Side-chain substitutions in a minibinder against the TMED1 GOLD domain

A site built from β-strands poses a double chemical problem: exposed backbone groups need hydrogen-bond partners, while the neighbouring side chains, some oily and some charged, each need suitable company. Here the site lay on the GOLD domain of transmembrane emp24 domain-containing protein 1 (TMED1) from Pongo abelii, and its partner was a 94-residue minibinder. All structures and outcomes below are computed predictions, unverified by experiment.

Target sequence: KQCFYQSAPANASLETEYQVIGGAGLDVDFTLESPQGVLLVSESRKADGVHTVEPTEAGDYKLCFDNSFSTISEKLVFFELIF

Starting binder: QLYIETENGLIEVTKKYEELPEDEDYVVIDIGWVKSDKGNAGIEYYRVPRKDLSLEIIIEALRKAFKKYGFNVSEEIIEKIARRKLERFRRKYQ

Backbone model:
Amino acid sequence: KQCFYQSAPANASLETEYQVIGGAGLDVDFTLESPQGVLLVSESRKADGVHTVEPTEAGDYKLCFDNSFSTISEKLVFFELIF
Amino acid sequence: QLYIETENGLIEVTKKYEELPEDEDYVVIDIGWVKSDKGNAGIEYYRVPRKDLSLEIIIEALRKAFKKYGFNVSEEIIEKIARRKLERFRRKYQ
Repeated sequence: KQCFYQSAPANASLETEYQVIGGAGLDVDFTLESPQGVLLVSESRKADGVHTVEPTEAGDYKLCFDNSFSTISEKLVFFELIF
Repeated sequence: QLYIETENGLIEVTKKYEELPEDEDYVVIDIGWVKSDKGNAGIEYYRVPRKDLSLEIIIEALRKAFKKYGFNVSEEIIEKIARRKLERFRRKYQ
């Protein structure tokens, strides 16, 4: 499981994109949490996703890619974060 | 600011750009990756003059980054990512 924190200002627009580009099954679990810990996105066994948070709250958004469901080697995921 | 969570704590991602003329209008192609099991992650940033922005240039930037890290990514996926990036750039900079 690998997590990232993206700092955001209040009242902005945050777009997230991910695409699994390598690994068995070409899928991953993805979560996005608000600065207050509210689970905004929860996707299981997805090959890709695009999500927009608007308006943002001020603080750090937590993004996690989790392949704990796989017994085979790591997943390689492309991602992009856009304001 | 973007931070990567590691076993040793948070690491701030530092944007690193190729050295290019300062007086041109550039767009930035960002290529982030994560190896989900090992806390191994990174992001590459490539600047390209806005006047030269094309699907081909985005594809080449993706190929260059994936080759640098030894990632074997299908051309179909590379093109998918590149088209999505190009569409996003055109929306943002119109």

Each step was made from, and compared with, the best design so far, called the reference.

Step 1 introduced L2I/Y3Q/I81Q. Binder Leu2 had touched target Phe4 and Gln6, Tyr3 had paired with target Tyr5, and helical Ile81 had rested against target Gln19 and Phe78. Per the model, the substitutions probably lowered affinity, and the start remained the reference. The variant could not be placed reliably on the target, so no contacts explain the loss, although removing hydrophobic surface is a plausible cause.

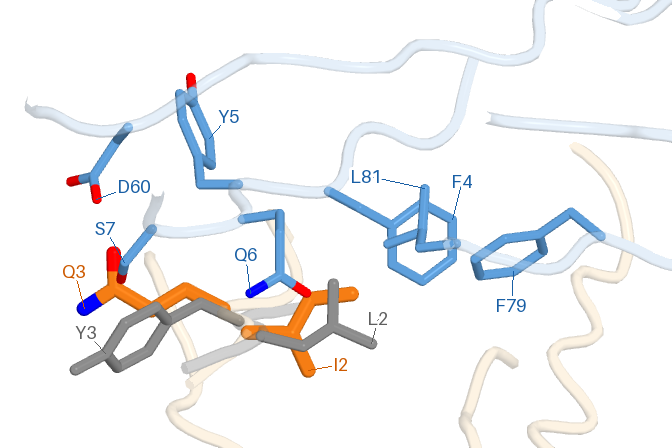
L2I and Y3Q near target Phe4, Tyr5 and Gln6, with old side chains gray, new ones orange and target residues blue. These views use one predicted model apiece and draw its polar contacts as dashes; a bond that most other predictions lack is treated as absent in the text.

Step 2 tried Q1G/N40E. Binder Gln1 had hydrogen-bonded through its backbone to target Gln6 and Ser7, while Asn40 only grazed target Gln2. The pair seemed to help predicted binding and was carried forward. Both positions kept their contacts, but binder Leu2 and Val34 now reached target Phe79, and Ile4 reached target Gln2. Closer seating of the strands may explain the gain.

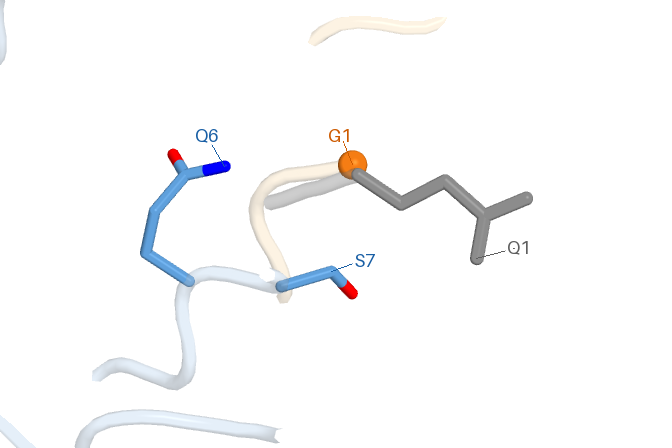
Q1G beside target Gln6 and Ser7.

Step 3 made W33I/R88Y. Binder Trp33 had skimmed the target strand from Leu76 to Phe79, and helical Arg88 had formed salt bridges with target Glu15, Glu17 and Glu80. In this binder, the substitutions slightly impaired modelled binding and were dropped. Ile33 met target Leu76, and Tyr88 kept a contact with target Ile82 but lost the salt bridges. The missing charge probably outweighed the new packing.

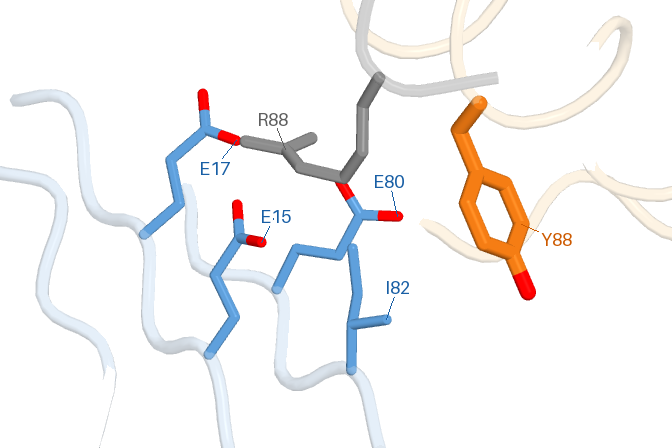
R88Y among target Glu15, Glu17, Glu80 and Ile82.

Step 4 combined G1Q/S36V/I81L. Binder Gly1 had bonded to target Gln6 and Ser7, loop residue Ser36 to target Lys1, Gln2, Asn67 and Lys75, and Ile81 had touched target Gln19 and Phe78. The model suggested slightly higher affinity, making this the reference. Gln1 and Leu81 kept similar contacts. Val36 gave up several hydrogen bonds but held the backbone link to target Lys75 and reached Phe65, a nonpolar contact that may have repaid the loss.

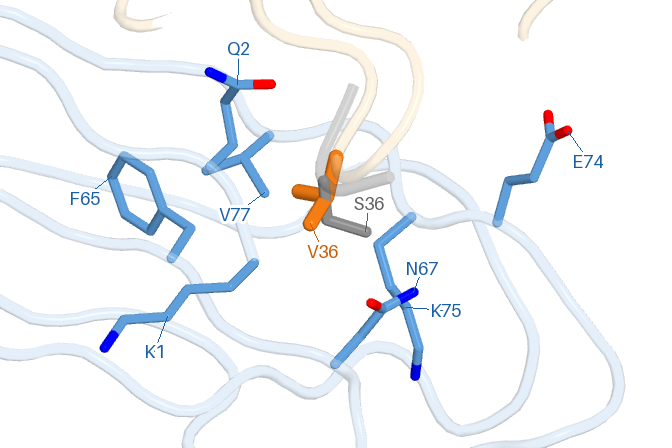
S36V near target Lys1, Phe65, Asn67 and Lys75.

Step 5 tested Y3W in the binder's first strand, where Tyr3 had shared a backbone hydrogen bond with target Tyr5. The substitution seemed not to matter for predicted binding and was not kept. Trp3 made the same bond, which presumably depended little on which ring was attached.

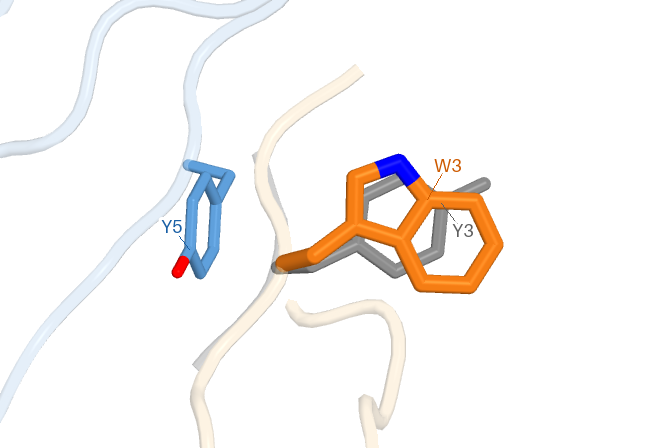
Y3W beside target Tyr5.

Step 6 placed D30R/W33V in the third strand. Binder Asp30 had sat near the like-charged target Glu80, and Trp33 had brushed target Leu76, Val77 and Phe79. Once introduced, the pair had no appreciable effect on computed binding, so the reference stood. Arg30 bonded to the backbone of target Leu81, and Val33 stayed peripheral, suggesting that the large ring had contributed little.

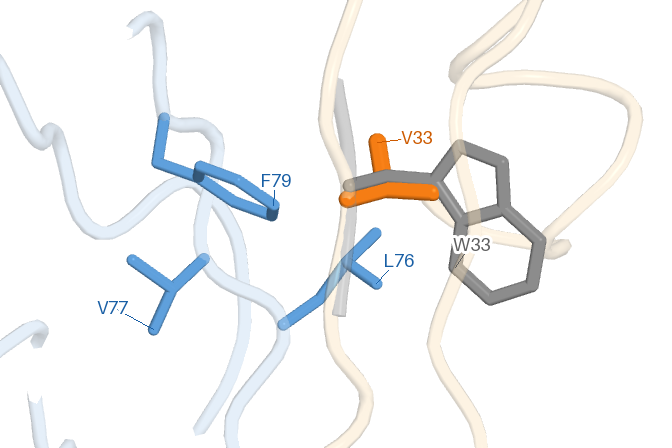
W33V near target Leu76, Val77 and Phe79.

Step 7 made L81I alone, where binder Leu81 had lain against target Gln19 and Phe78. Per the model, the return to isoleucine probably boosted affinity, and it was kept. Ile81 had the same partners, while binder Ile77 gained contact with target Ile21, and Lys80 with target Gln19. Since the two side chains are isomers, shape probably mattered, with the β-branched form seating the helix better.

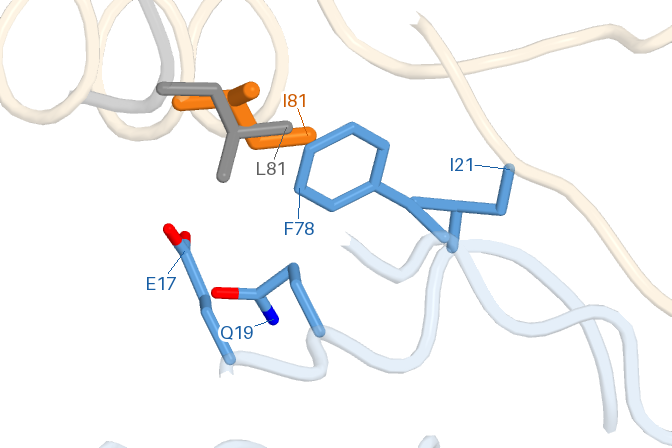
L81I among target Glu17, Gln19, Ile21 and Phe78.

Step 8 tried I4F/D30S. Binder Ile4 had touched target Gln2 and Phe4, and Asp30 still faced target Glu80. The pair seemed to help predicted binding slightly and entered the reference. The new phenylalanine kept both partners, and Ser30 hydrogen-bonded to Glu80. Aromatic packing or relief of repulsion could have contributed, although removing the same acid in step 6 had brought no net gain.

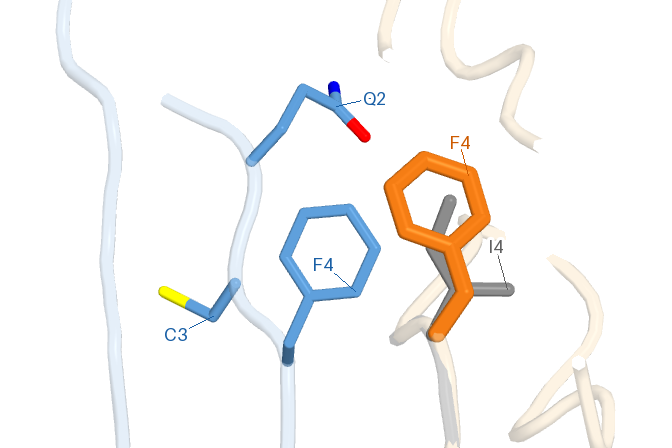
I4F beside target Gln2, Cys3 and Phe4.

Step 9 introduced Q1F/I81H. Binder Gln1 had made backbone bonds to target Gln6 and Ser7, and Ile81 had covered target Gln19 and Phe78. Together the substitutions severely impaired modelled binding and were discarded. Phe1 preserved the backbone bonds. His81 hydrogen-bonded to Gln19 and still met Phe78, but binder Phe66 lost target Ile21. A polar ring probably fitted this hydrophobic patch poorly, though it was not tested alone.

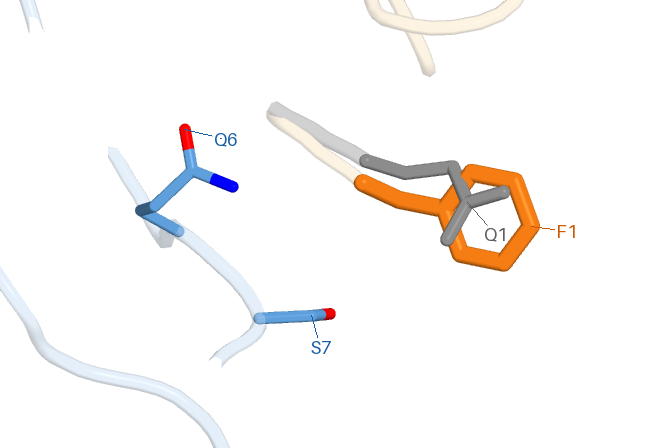
Q1F beside target Gln6 and Ser7.

Step 10 made V34Y/K92Q. Binder Val34, in the third strand, had nestled among target Gln2, Phe4, Phe65 and Val77, while Lys92 scarcely reached target Phe83. The model indicated much lower affinity, and the reference was retained. Tyr34 hydrogen-bonded to Gln2 and lay among the aromatic rings but lost side-chain contact with Val77; Gln92 stayed marginal. Tyrosine was probably too large for the space that valine had filled.

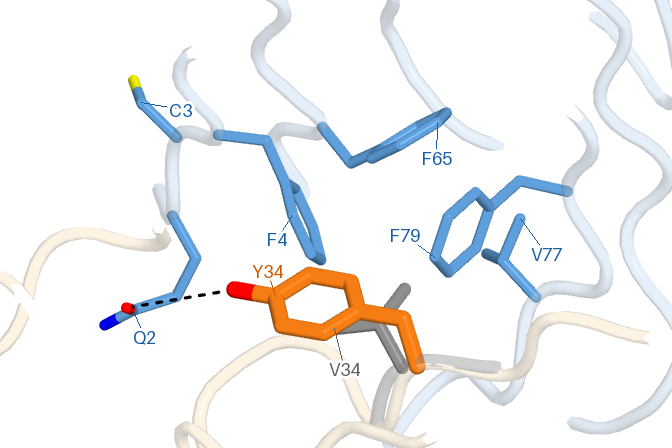
V34Y among target Gln2, Phe4, Phe65, Val77 and Phe79.

Step 11 tested L2W/V73G. Binder Leu2 had touched target Phe4, Gln6, Phe79 and Leu81, and loop residue Val73 had leaned on target Ile21. The pair seemed to hurt predicted binding greatly and was dropped. Trp2 kept the hydrophobic partners, but the binder lost backbone bonds to target Cys3 and Ser7, and Gly73 hardly reached Ile21. The indole may have pried the strands apart while glycine removed useful packing.

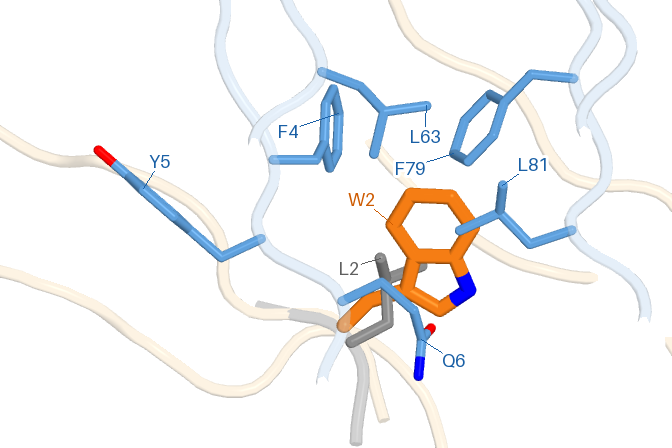
L2W near target Phe4, Gln6, Phe79 and Leu81.

Step 12 combined G32L/R84Y/K85G. Binder Gly32 had paired with the backbone of target Phe79. On the helix, Arg84 had formed salt bridges with target Glu17 and Asp48, and Lys85 had bridged to target Glu80 and touched Phe78. In this binder, the set impaired computed binding and was not kept. Leu32 added packing against Phe79, and Tyr84 bonded to target Glu15 and touched Glu17 and Val50, but Gly85 made no lasting contact. These additions apparently could not replace the salt bridges.

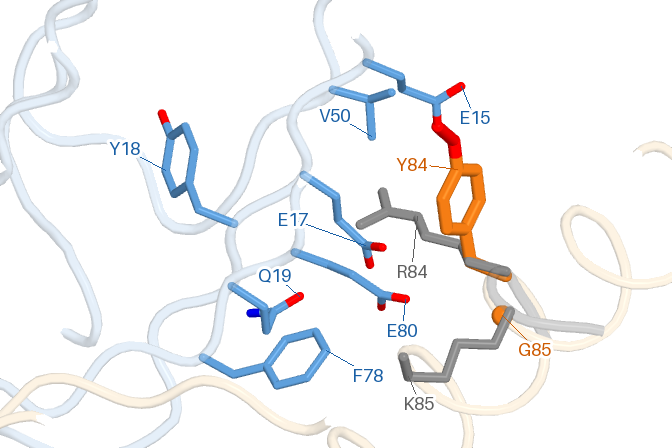
R84Y and K85G near target Glu15, Glu17, Val50, Phe78 and Glu80.

Step 13 tried Y3M/V36D. Binder Tyr3 had paired with target Tyr5, and Val36 had rested against target Phe65 and Lys75. Per the model, affinity probably fell sharply, so the reference stood. Met3 kept the backbone bond. Asp36 found new hydrogen bonds but left Phe65 and approached target Asp66, while binder Leu2 lost its hydrophobic partners. Repulsion between the aspartates was a likely contributor.

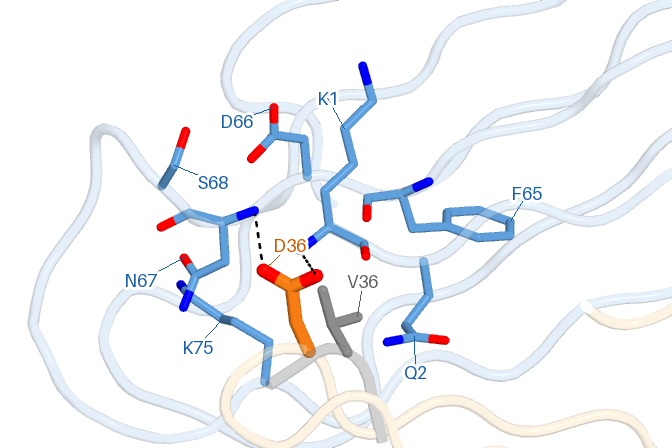
V36D near target Lys1, Phe65, Asp66, Asn67 and Lys75.

Step 14 introduced L2Y/F4Q/K80T. Binder Leu2 had touched target Phe4, Gln6, Phe79 and Leu81; binder Phe4 had met target Gln2 and Phe4; and Lys80 had engaged target Gln19 and Asp48. The set seemed not to matter for predicted binding and was left out. Tyr2 kept most partners, Gln4 hydrogen-bonded to Gln2, and Thr80 largely withdrew, while binder Arg84 gained a bond to Gln19. Gains and losses may have cancelled.

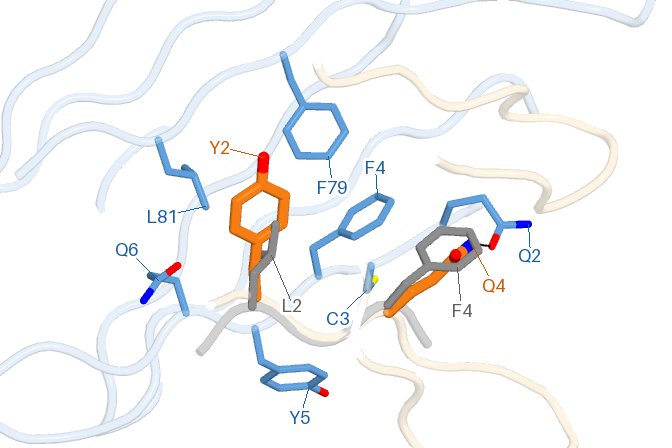
L2Y and F4Q near target Gln2, Phe4, Gln6, Phe79 and Leu81.

Step 15 made V13L/F66Y. Binder Val13, in a loop, had lacked any stable target contact, and Phe66, in the second helix, had touched target Ile21. When introduced, the pair improved modelled binding and was carried forward. Leu13 reached target Phe4 and Tyr66 stayed against Ile21, although binder Ser30 lost its bond to target Glu80. Leucine's longer reach offers an explanation, but neither substitution was tested separately.

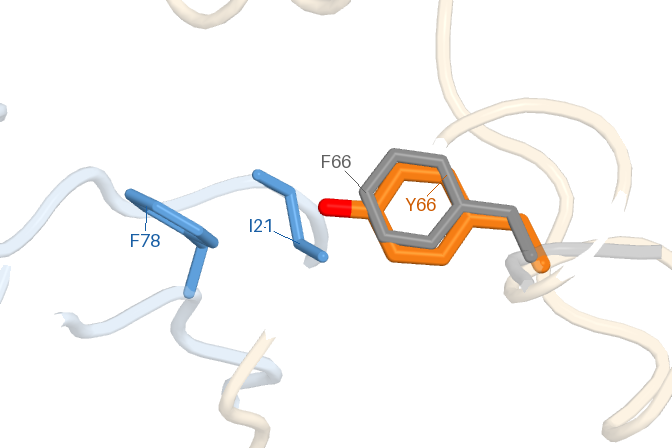
F66Y beside target Ile21 and Phe78.

That variant was the best overall, and its predicted binding was far better than the start's. It carried I4F/V13L/D30S/S36V/N40E/F66Y, and its interface was modelled with confidence.

Final binder: QLYFETENGLIELTKKYEELPEDEDYVVISIGWVKVDKGEAGIEYYRVPRKDLSLEIIIEALRKAYKKYGFNVSEEIIEKIARRKLERFRRKYQ

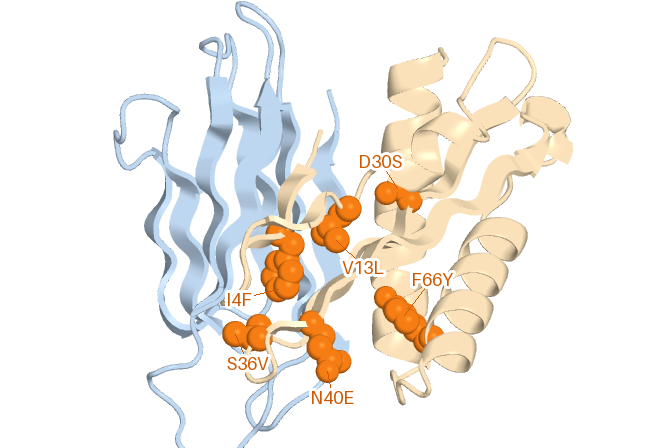
The whole final complex, with the target pale blue, the binder pale orange and side chains that differ from the start as orange spheres.

The predictions favored a binder that paired its backbone with two target segments, Cys3 to Ser7 and Lys75 to Phe79, and covered the nearby phenylalanines with well-fitted nonpolar side chains. On the binder, this meant compact valines at 34 and 36, leucines at 2 and 13, and perhaps phenylalanine at 4. They also favored binder Ile81 over target Gln19 and Phe78, with Tyr66, Val73 and Ile77 around target Ile21. Positive side chains at binder positions 84, 85 and 88 suited target Glu15, Glu17 and Glu80.

Binder positions 30 and 33 were more permissive, and 3 accepted another aromatic ring. Judging mostly from combined substitutions, the predictions argued against tryptophan at 2, bulk at 34, an acid at 36, glycine at 73, polar residues at 81, and stripping the helix of the charges that faced the target's glutamates.